# Reading a binder interface on a bacterial DUF1499 protein

The surface this binder covers on its target, a bacterial DUF1499 domain-containing protein, takes in a greasy N-terminal helix, neighbouring strands and loops, and a mix of exposed hydrophobic and charged side chains. The binder is a helical minibinder of 91 residues.

Target sequence: MLVPVVSLAVQSALARPPATLGVVDGRLAACPQSPNAVSSQTDSSEHYLEPLTFTDEPAEAWQRLKRALAALPRTVVVTETEGYLHAEATSRLFRFVDDVEFLLDKRAKQIEFRSASRVGHSDLGVNRVRIESLRRAFETR

Starting binder: QDEDEDERERRRRRAADIAEIIEIAKFAAAIAQAAAREDTSDSEIEALFRRLIRFMREQGFDEDDARDFLRFLDFQLPPDVAERIMREVRR

Computed backbone of the complex, before any changes:
Amino acid sequence: MLVPVVSLAVQSALARPPATLGVVDGRLAACPQSPNAVSSQTDSSEHYLEPLTFTDEPAEAWQRLKRALAALPRTVVVTETEGYLHAEATSRLFRFVDDVEFLLDKRAKQIEFRSASRVGHSDLGVNRVRIESLRRAFETR
Amino acid sequence: QDEDEDERERRRRRAADIAEIIEIAKFAAAIAQAAAREDTSDSEIEALFRRLIRFMREQGFDEDDARDFLRFLDFQLPPDVAERIMREVRR
Repeated sequence: MLVPVVSLAVQSALARPPATLGVVDGRLAACPQSPNAVSSQTDSSEHYLEPLTFTDEPAEAWQRLKRALAALPRTVVVTETEGYLHAEATSRLFRFVDDVEFLLDKRAKQIEFRSASRVGHSDLGVNRVRIESLRRAFETR
Repeated sequence: QDEDEDERERRRRRAADIAEIIEIAKFAAAIAQAAAREDTSDSEIEALFRRLIRFMREQGFDEDDARDFLRFLDFQLPPDVAERIMREVRR
């Protein structure tokens, strides 16, 4: 048992960010078939969650998102460009890494997102819980 | 406060954490061995998971830690066994 645990920790530490990270034609990447991702830009009802919405200025909403994200445990912003943000969320015991991406849509006054695990089949709902916690913080501040 | 006493307390906590991780690893091995047997019922697997979760709660692991451990088991187990477990966890 200890050997597989150590092997997983090493594999997680050496895992590279997926090539699919980022924005292509105004969209975040599609979700995998496995139940380890959620997205605001998918036709899959199993992976779908509504985008974050706002009524204030896009710049203010973006800063509010960043504050909500900073309150999440073990979550680090890795890349930020205009209207796009990628963060890595790492689990405490087994160091699973989930990639969390946000894409600002100024015209629709929405922030699109994708939260997906790098490895494994099921995330046990972690990506969905993360986004719903973020939504609550985003909507109350 | 006495720095020697603080260091002794930190050492005790580290040793207890290691012992707890070892016990969790033993539970994981038992679950994996049971899941590999064709004659193991879903209720036997559920009972082992319930005992593991209870043990983790008694040791102070929170719900996020339990999910982290279940993600590890899901990663290590064949997909069809993992689906059996997911159904039992949701109840």

All structures here are computed, and every verdict on binding is a prediction drawn from a modelled interface, not a measurement. Replacements are always in the binder, and each variant is made from, and compared with, the best design so far.

## Variant 1

Are A25V and R67E together predicted to help or harm binding?

Result: They harm it, and the starting design stays. A25, in helix 2, touches target M1, and R67, in helix 4, lies against target V126. The variant has no reliable placement on the target, so its contacts are unknown. Either the added bulk or the reversed charge could be responsible.

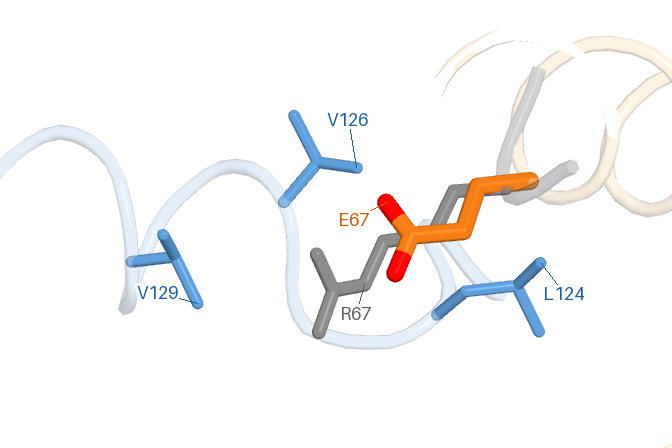
R67E is shown near target L124, V126 and V129, with the old side chain gray, the new one orange and target residues blue. Throughout, dashed lines are the polar contacts of just the one model drawn; the description keeps to bonds found in a majority of the models.

## Variant 2

Is predicted binding better after R67F and R71L, or not?

Result: It is far worse, and both are dropped. R71, in helix 4, forms a salt bridge with target D98, hydrogen-bonds to target S117 and rests against target F96, D123 and L124. Leucine cannot make those polar links, a plausible cause, although R67 changes too. No dependable bound arrangement emerges.

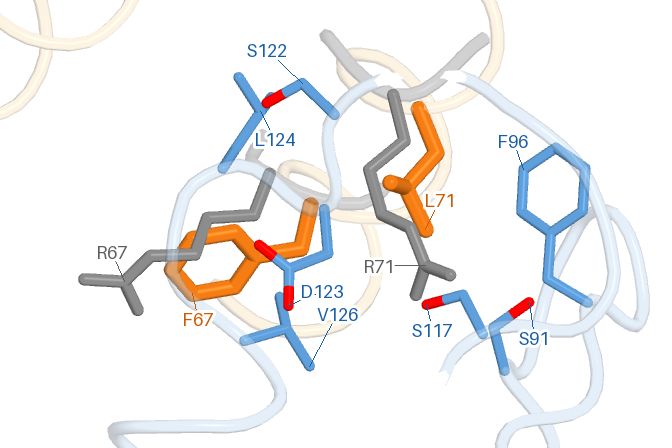
R71L and R67F are shown with target F96, S117, L124 and V126.

## Variant 3

In what direction, if any, would L70E move predicted binding?

Result: Downward, so leucine stays. Both side chains at this helix 4 position touch target L124, and binder I24 gains contact with target L93 and F94. A charged carboxylate is probably a poorer neighbour for the target's leucine.

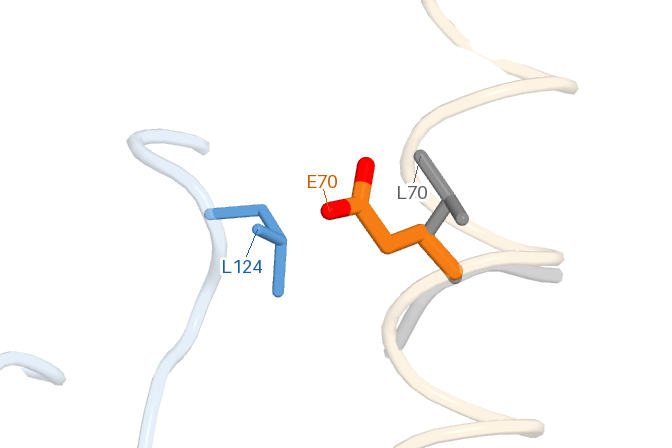
L70E is shown beside target L124.

## Variant 4

How does the R71F variant fare in the prediction against the best design so far?

Result: It fares far worse and is discarded, with no trustworthy position on the target. A phenyl ring might seem a good partner for target F96, but it offers target D98 no charge and target S117 no hydrogen bond.

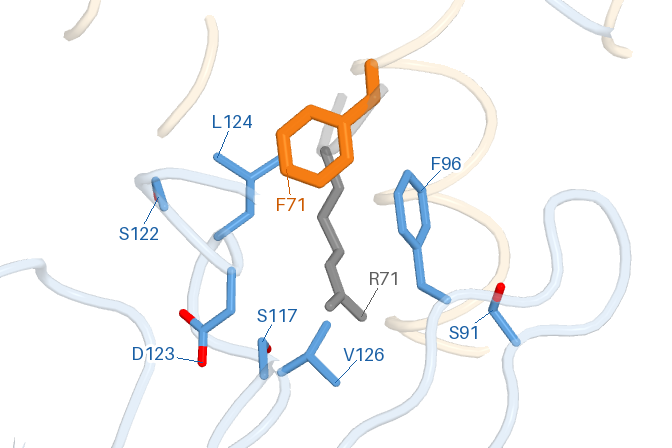
R71F is shown among target F96, S117, D123 and L124.

## Variant 5

Could L70K, F72D and D74E boost the binder's predicted affinity?

Result: No, they likely reduce it greatly, and none is kept. In helix 4, L70 meets target L124, F72 nestles among target V5, L8, F94 and F96, and D74 hydrogen-bonds to the backbone of target S122. The variant's placement is uncertain. Putting aspartate into a hydrophobic cluster is a likely cost, but it is not tested alone.

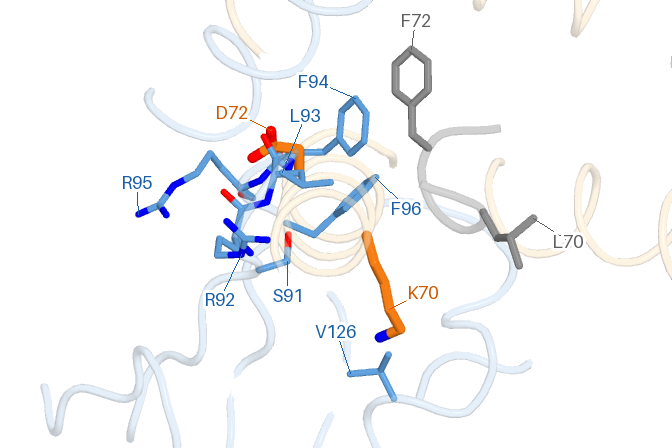
F72D and L70K are shown near target F94, F96 and V126, with the variant laid onto the earlier design's pose.

## Variant 6

Are A28N and A29K estimated to strengthen, weaken or preserve binding?

Result: They weaken it, by this estimate, and are left behind. In helix 2, position 28 goes from no stable contact to grazing target V5, while position 29 loses its light touch on target M1. The binder shifts, and its F75 leaves target G120. Larger polar side chains may sit poorly beside this greasy helix.

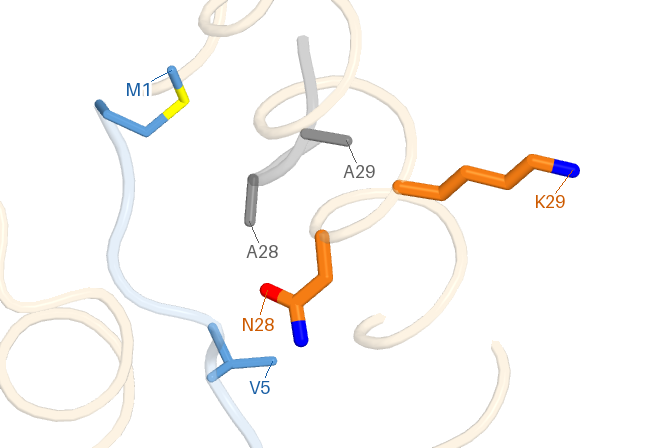
A28N and A29K are shown with target M1 and V5.

## Variant 7

Does R71L on its own help or harm predicted binding?

Result: It harms it greatly, so arginine remains. The model cannot settle on a binding position. Losing arginine's links to target D98 and S117 may therefore be enough to explain variant 2, without any contribution from R67F.

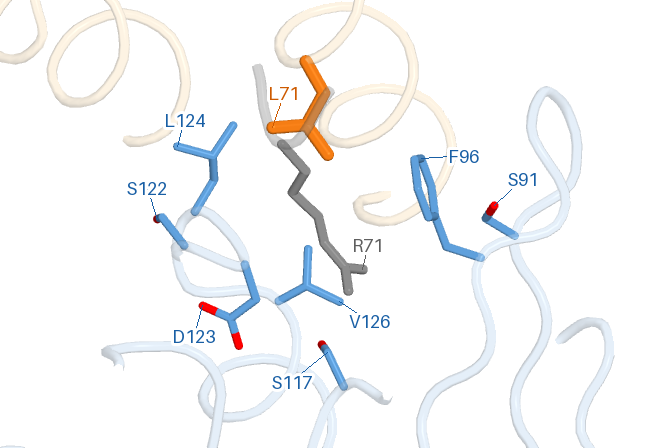
R71L is shown among target F96, S117, D123 and L124.

## Variant 8

Is modelled binding better after A16V, or not?

Result: Better, yes, and this becomes the best design so far. A16, in the loop after helix 1, has no lasting target contact, whereas valine reaches target L93. Its extra methyl groups probably help cover that exposed leucine.

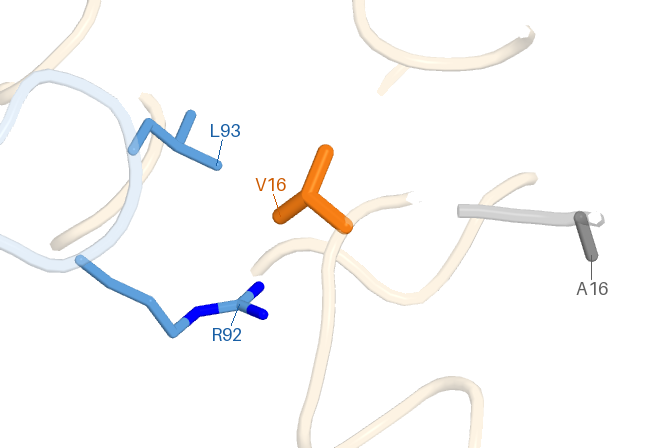
A16V is shown with target R92 and L93, with the old binder laid onto the new pose.

## Variant 9

Which way, if any, would D68T, F72L and R91W move predicted binding?

Result: Sharply downward, and all are dropped. D68, in helix 4, hydrogen-bonds to target S91 and to the backbone of target R92, L93 and F94. Threonine is unlikely to reproduce that network, and leucine has less surface than F72 for the hydrophobic cluster. Binder R91, at the C-terminus, has no regular contact. With no reliable model of the complex, the blame cannot be divided.

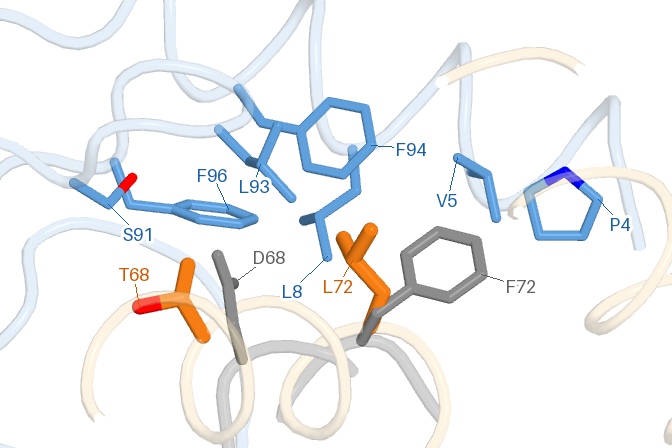
F72L and D68T are shown with target V5, L8, S91, F94 and F96.

## Variant 10

How does the variant with A32I, S41T and A82F fare in the prediction?

Result: It fares better, and all three are carried forward. None of the original residues holds a steady contact. Now I32 in helix 2 meets target M1, and F82 in helix 5 meets target L124, while loop residue T41 stays clear. Binder V16 also gains target R92, and binder A29 gains target M1. Wider hydrophobic coverage may explain the gain, though no replacement is isolated.

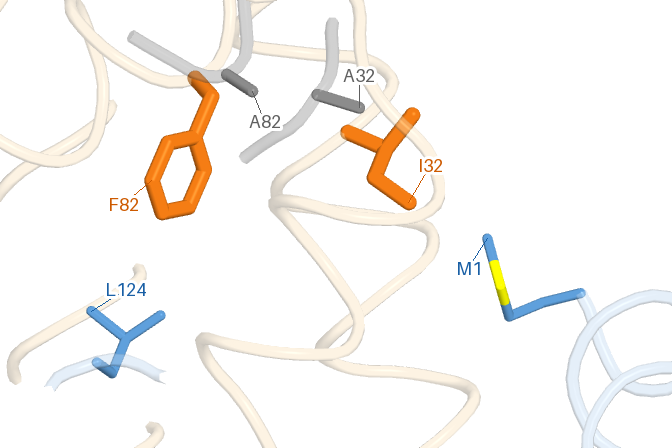
A32I and A82F are shown with target M1 and L124.

## Variant 11

Could I21L, R50Q and F75V raise predicted affinity?

Result: Yes, they likely raise it, and all are kept. Position 21, in helix 2, trades a faint contact with target V5 for one with target L93. Position 50, in helix 3, stays off the interface. In helix 4, V75 retains target F96 but gives up F75's contacts with target V119 and G120. Binder D74 gains a hydrogen bond to the backbone of target H121, while binder A28, I32 and F72 lose target M1. The smaller valine may let helix 4 settle differently, but these mixed changes identify no single cause.

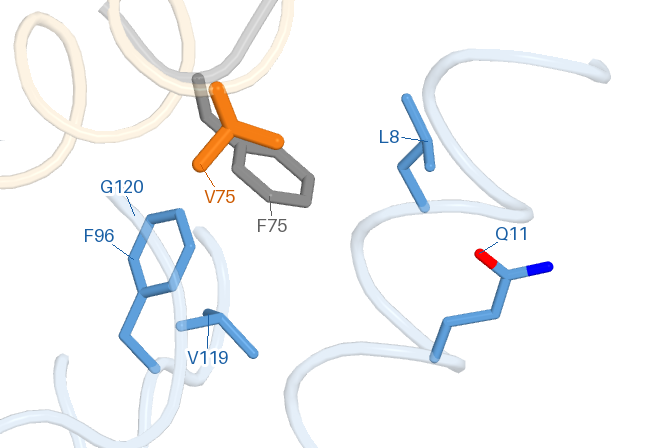
F75V is shown with target L8, F96, V119 and G120.

## Variant 12

By the model's estimate, do F61E and R71Q strengthen, weaken or preserve binding?

Result: They weaken it greatly and are not kept. Loop residue F61 lies against target R92 and L93. Glutamate could in principle pair with that arginine, but it removes hydrophobic cover, while glutamine at 71 cannot form the salt bridge to target D98. The variant finds no convincing placement.

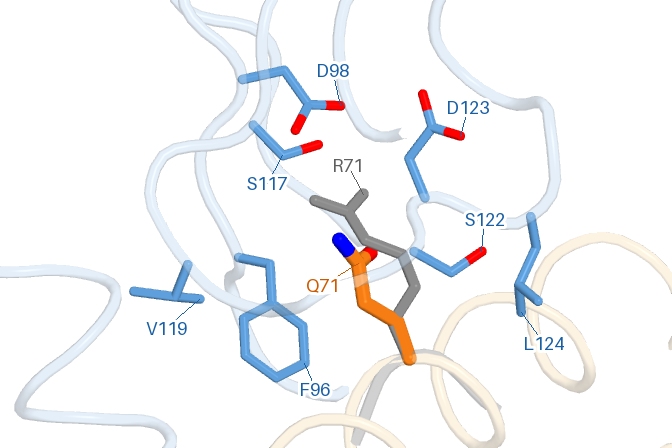
R71Q is shown with target F96, D98, S117 and L124.

## Variant 13

Is F69N expected to help or harm binding?

Result: It harms it badly, so phenylalanine stays. F69, in helix 4, rests against target F94, and with asparagine the bound arrangement becomes uncertain. A small polar amide is probably a poor substitute for ring-to-ring contact, and it may also weaken the binder's own core.

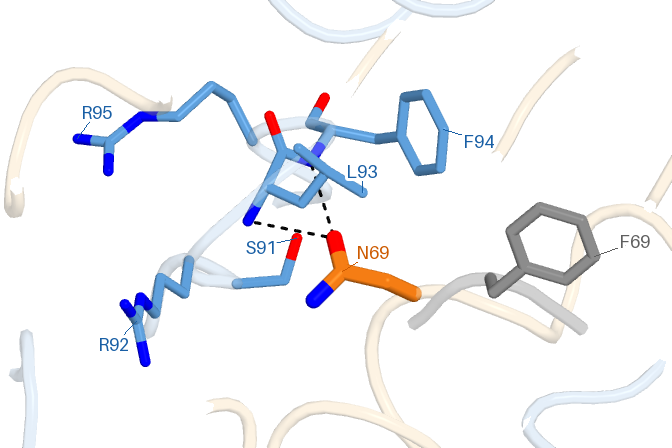
F69N is shown near target L93 and F94.

## Variant 14

Is predicted binding better after R11K, F61Y and Q76N, or not?

Result: It is far worse, and none is retained. Position 11, in helix 1, gains a backbone hydrogen bond to target R92, and Y61 touches target R92 and L93 just as F61 does. In helix 4, the shorter N76 only brushes target L8, which Q76 contacts fully. These modest changes do not explain so large a drop.

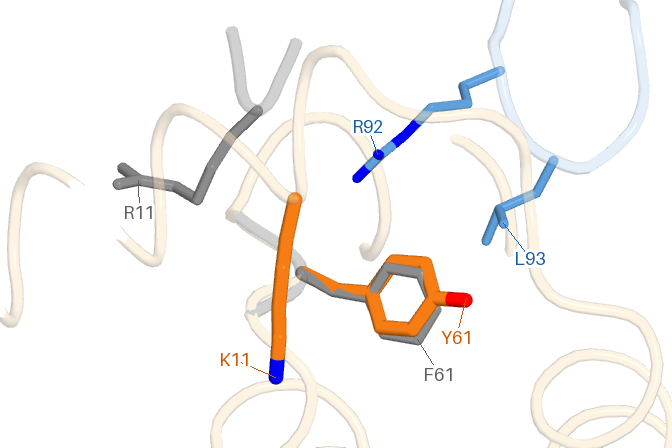
F61Y and R11K are shown with target R92 and L93.

## Variant 15

In what direction, if any, would D62G and E88I move computed binding?

Result: Upward, and both join the best design so far. Neither loop position 62 nor helix 5 position 88 makes steady target contact before or after, and binder D74 loses its close packing with target H121. The contacts do not account for the gain, which might come from the binder's shape or its reduced negative charge.

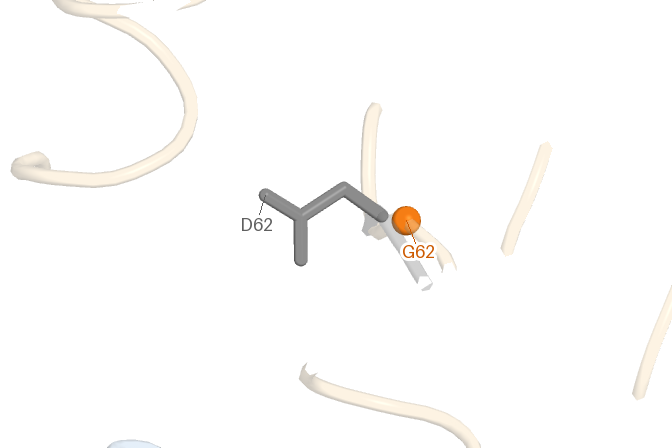
D62G is shown, with no target residue close enough to be drawn.

## Variant 16

How is the variant with R71S and F72Y predicted to fare?

Result: It fares far worse and is set aside. S71 keeps only target F96, losing the salt bridge to target D98, the hydrogen bond to target S117 and contact with target D123 and L124. Y72 keeps target L8, F94 and F96 but loses target V5, while binder I22 gains target L2. The loss of arginine fits earlier results, though tyrosine's hydroxyl may add to the cost.

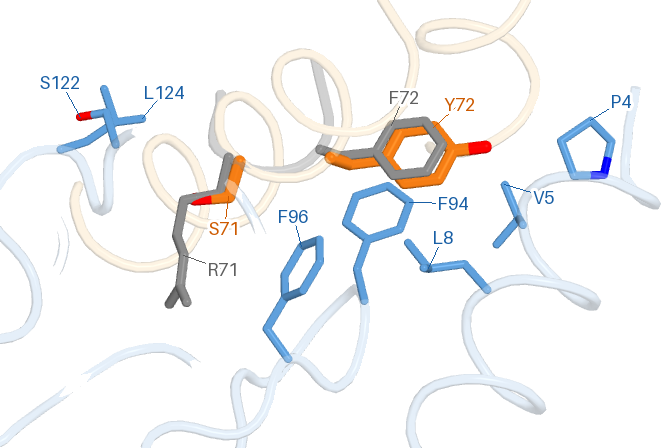
F72Y and R71S are shown with target V5, L8, F94, F96 and L124.

## Variant 17

Could R14Y and L70I boost predicted affinity?

Result: No, they likely cut it severely, and both are dropped. Loop residue R14 makes a backbone hydrogen bond to target R92, despite their like charges. Tyrosine removes the repulsion but loses the bond, only skimming target R74 and R92. I70 still meets target L124, but binder R71 no longer does. Either disturbance could matter.

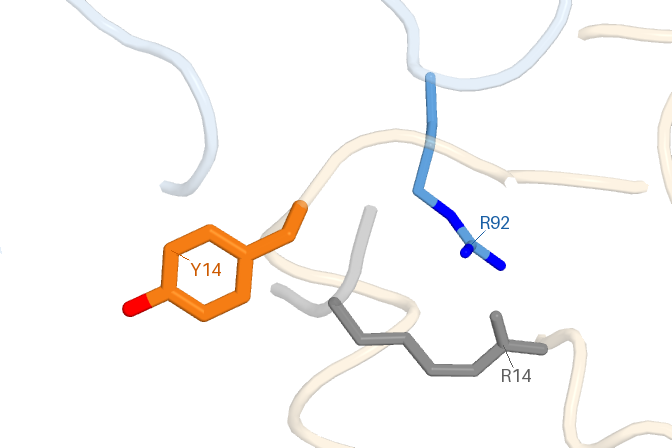
R14Y is shown beside target R92.

## Variant 18

Would R11S, R13K and D68E strengthen, weaken or preserve modelled binding?

Result: They weaken it, by this estimate, and are not adopted. Position 11 keeps the backbone hydrogen bond to target R92 that it has in the best design so far. R13, in helix 1, hydrogen-bonds to the backbone of target A71 and lies against target P73, whereas lysine only grazes that area. E68 preserves aspartate's hydrogen bonds and adds contact with target F96, but binder D65 loses target L93. The lost R13 bond or the longer acid could be responsible.

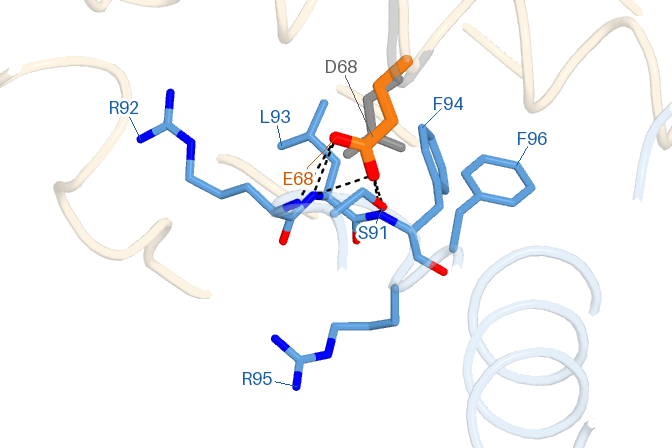
D68E is shown with target S91, R92, L93, F94 and F96.

## Variant 19

Does R71Q alone help or harm predicted binding?

Result: It harms it, and arginine is retained. Glutamine still touches target F96 but loses target D98, S117, D123 and L124. As with the other replacements here, the likely shortfall is arginine's combination of reach, positive charge and hydrogen bonding.

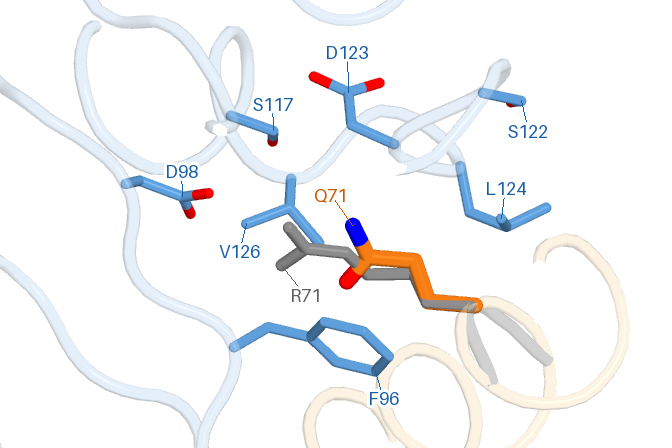
R71Q is shown with target F96, D98, S117, D123 and L124.

## The best design and what the target wants

The overall best is variant 15, which carries A16V, I21L, A32I, S41T, R50Q, D62G, F75V, A82F and E88I. It is predicted to bind far better than the start, and its interface is modelled with confidence.

Final binder: QDEDEDERERRRRRAVDIAELIEIAKFAAAIIQAAAREDTTDSEIEALFQRLIRFMREQGFGEDDARDFLRFLDVQLPPDVFERIMRIVRR

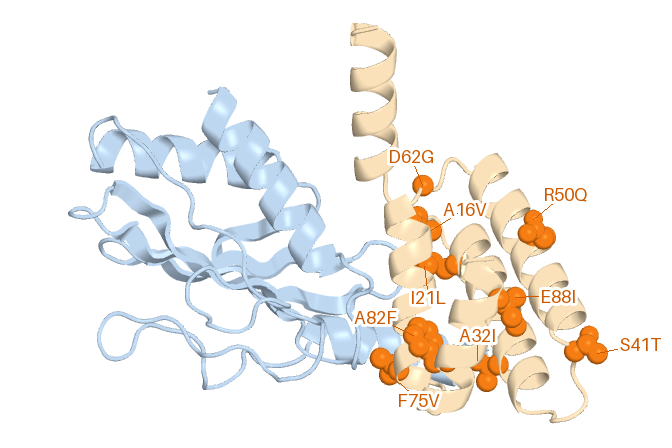
The whole final complex is shown with the target pale blue, the binder pale orange and side chains that differ from the start as orange spheres.

The predictions favor an interface built on helix 4. Single replacements support arginine at 71, facing target D98 and S117, phenylalanine at 69 against target F94, and leucine at 70 against target L124. Binder D68, bonded to the target's 91–94 segment, and binder F72, among target V5, L8, F94 and F96, also look worth keeping, although they are only changed in combination.

Around that centre, the predictions favor valine at 16 beside target L93. The best design also retains binder F61 there, along with the hydrogen bonds from binder R13 and R14. Valine at 75 and the larger hydrophobic residues at 32 and 82 arrive in favorable groups, but their individual value is unknown, and the last two hold no steady contact in the final model.

The predictions argue against putting polar or charged groups at the hydrophobic contacts of helix 4, and against trading R71 for a neutral side chain. Even conservative replacements call for caution, since variants that keep most of their contacts can still be predicted to bind much worse.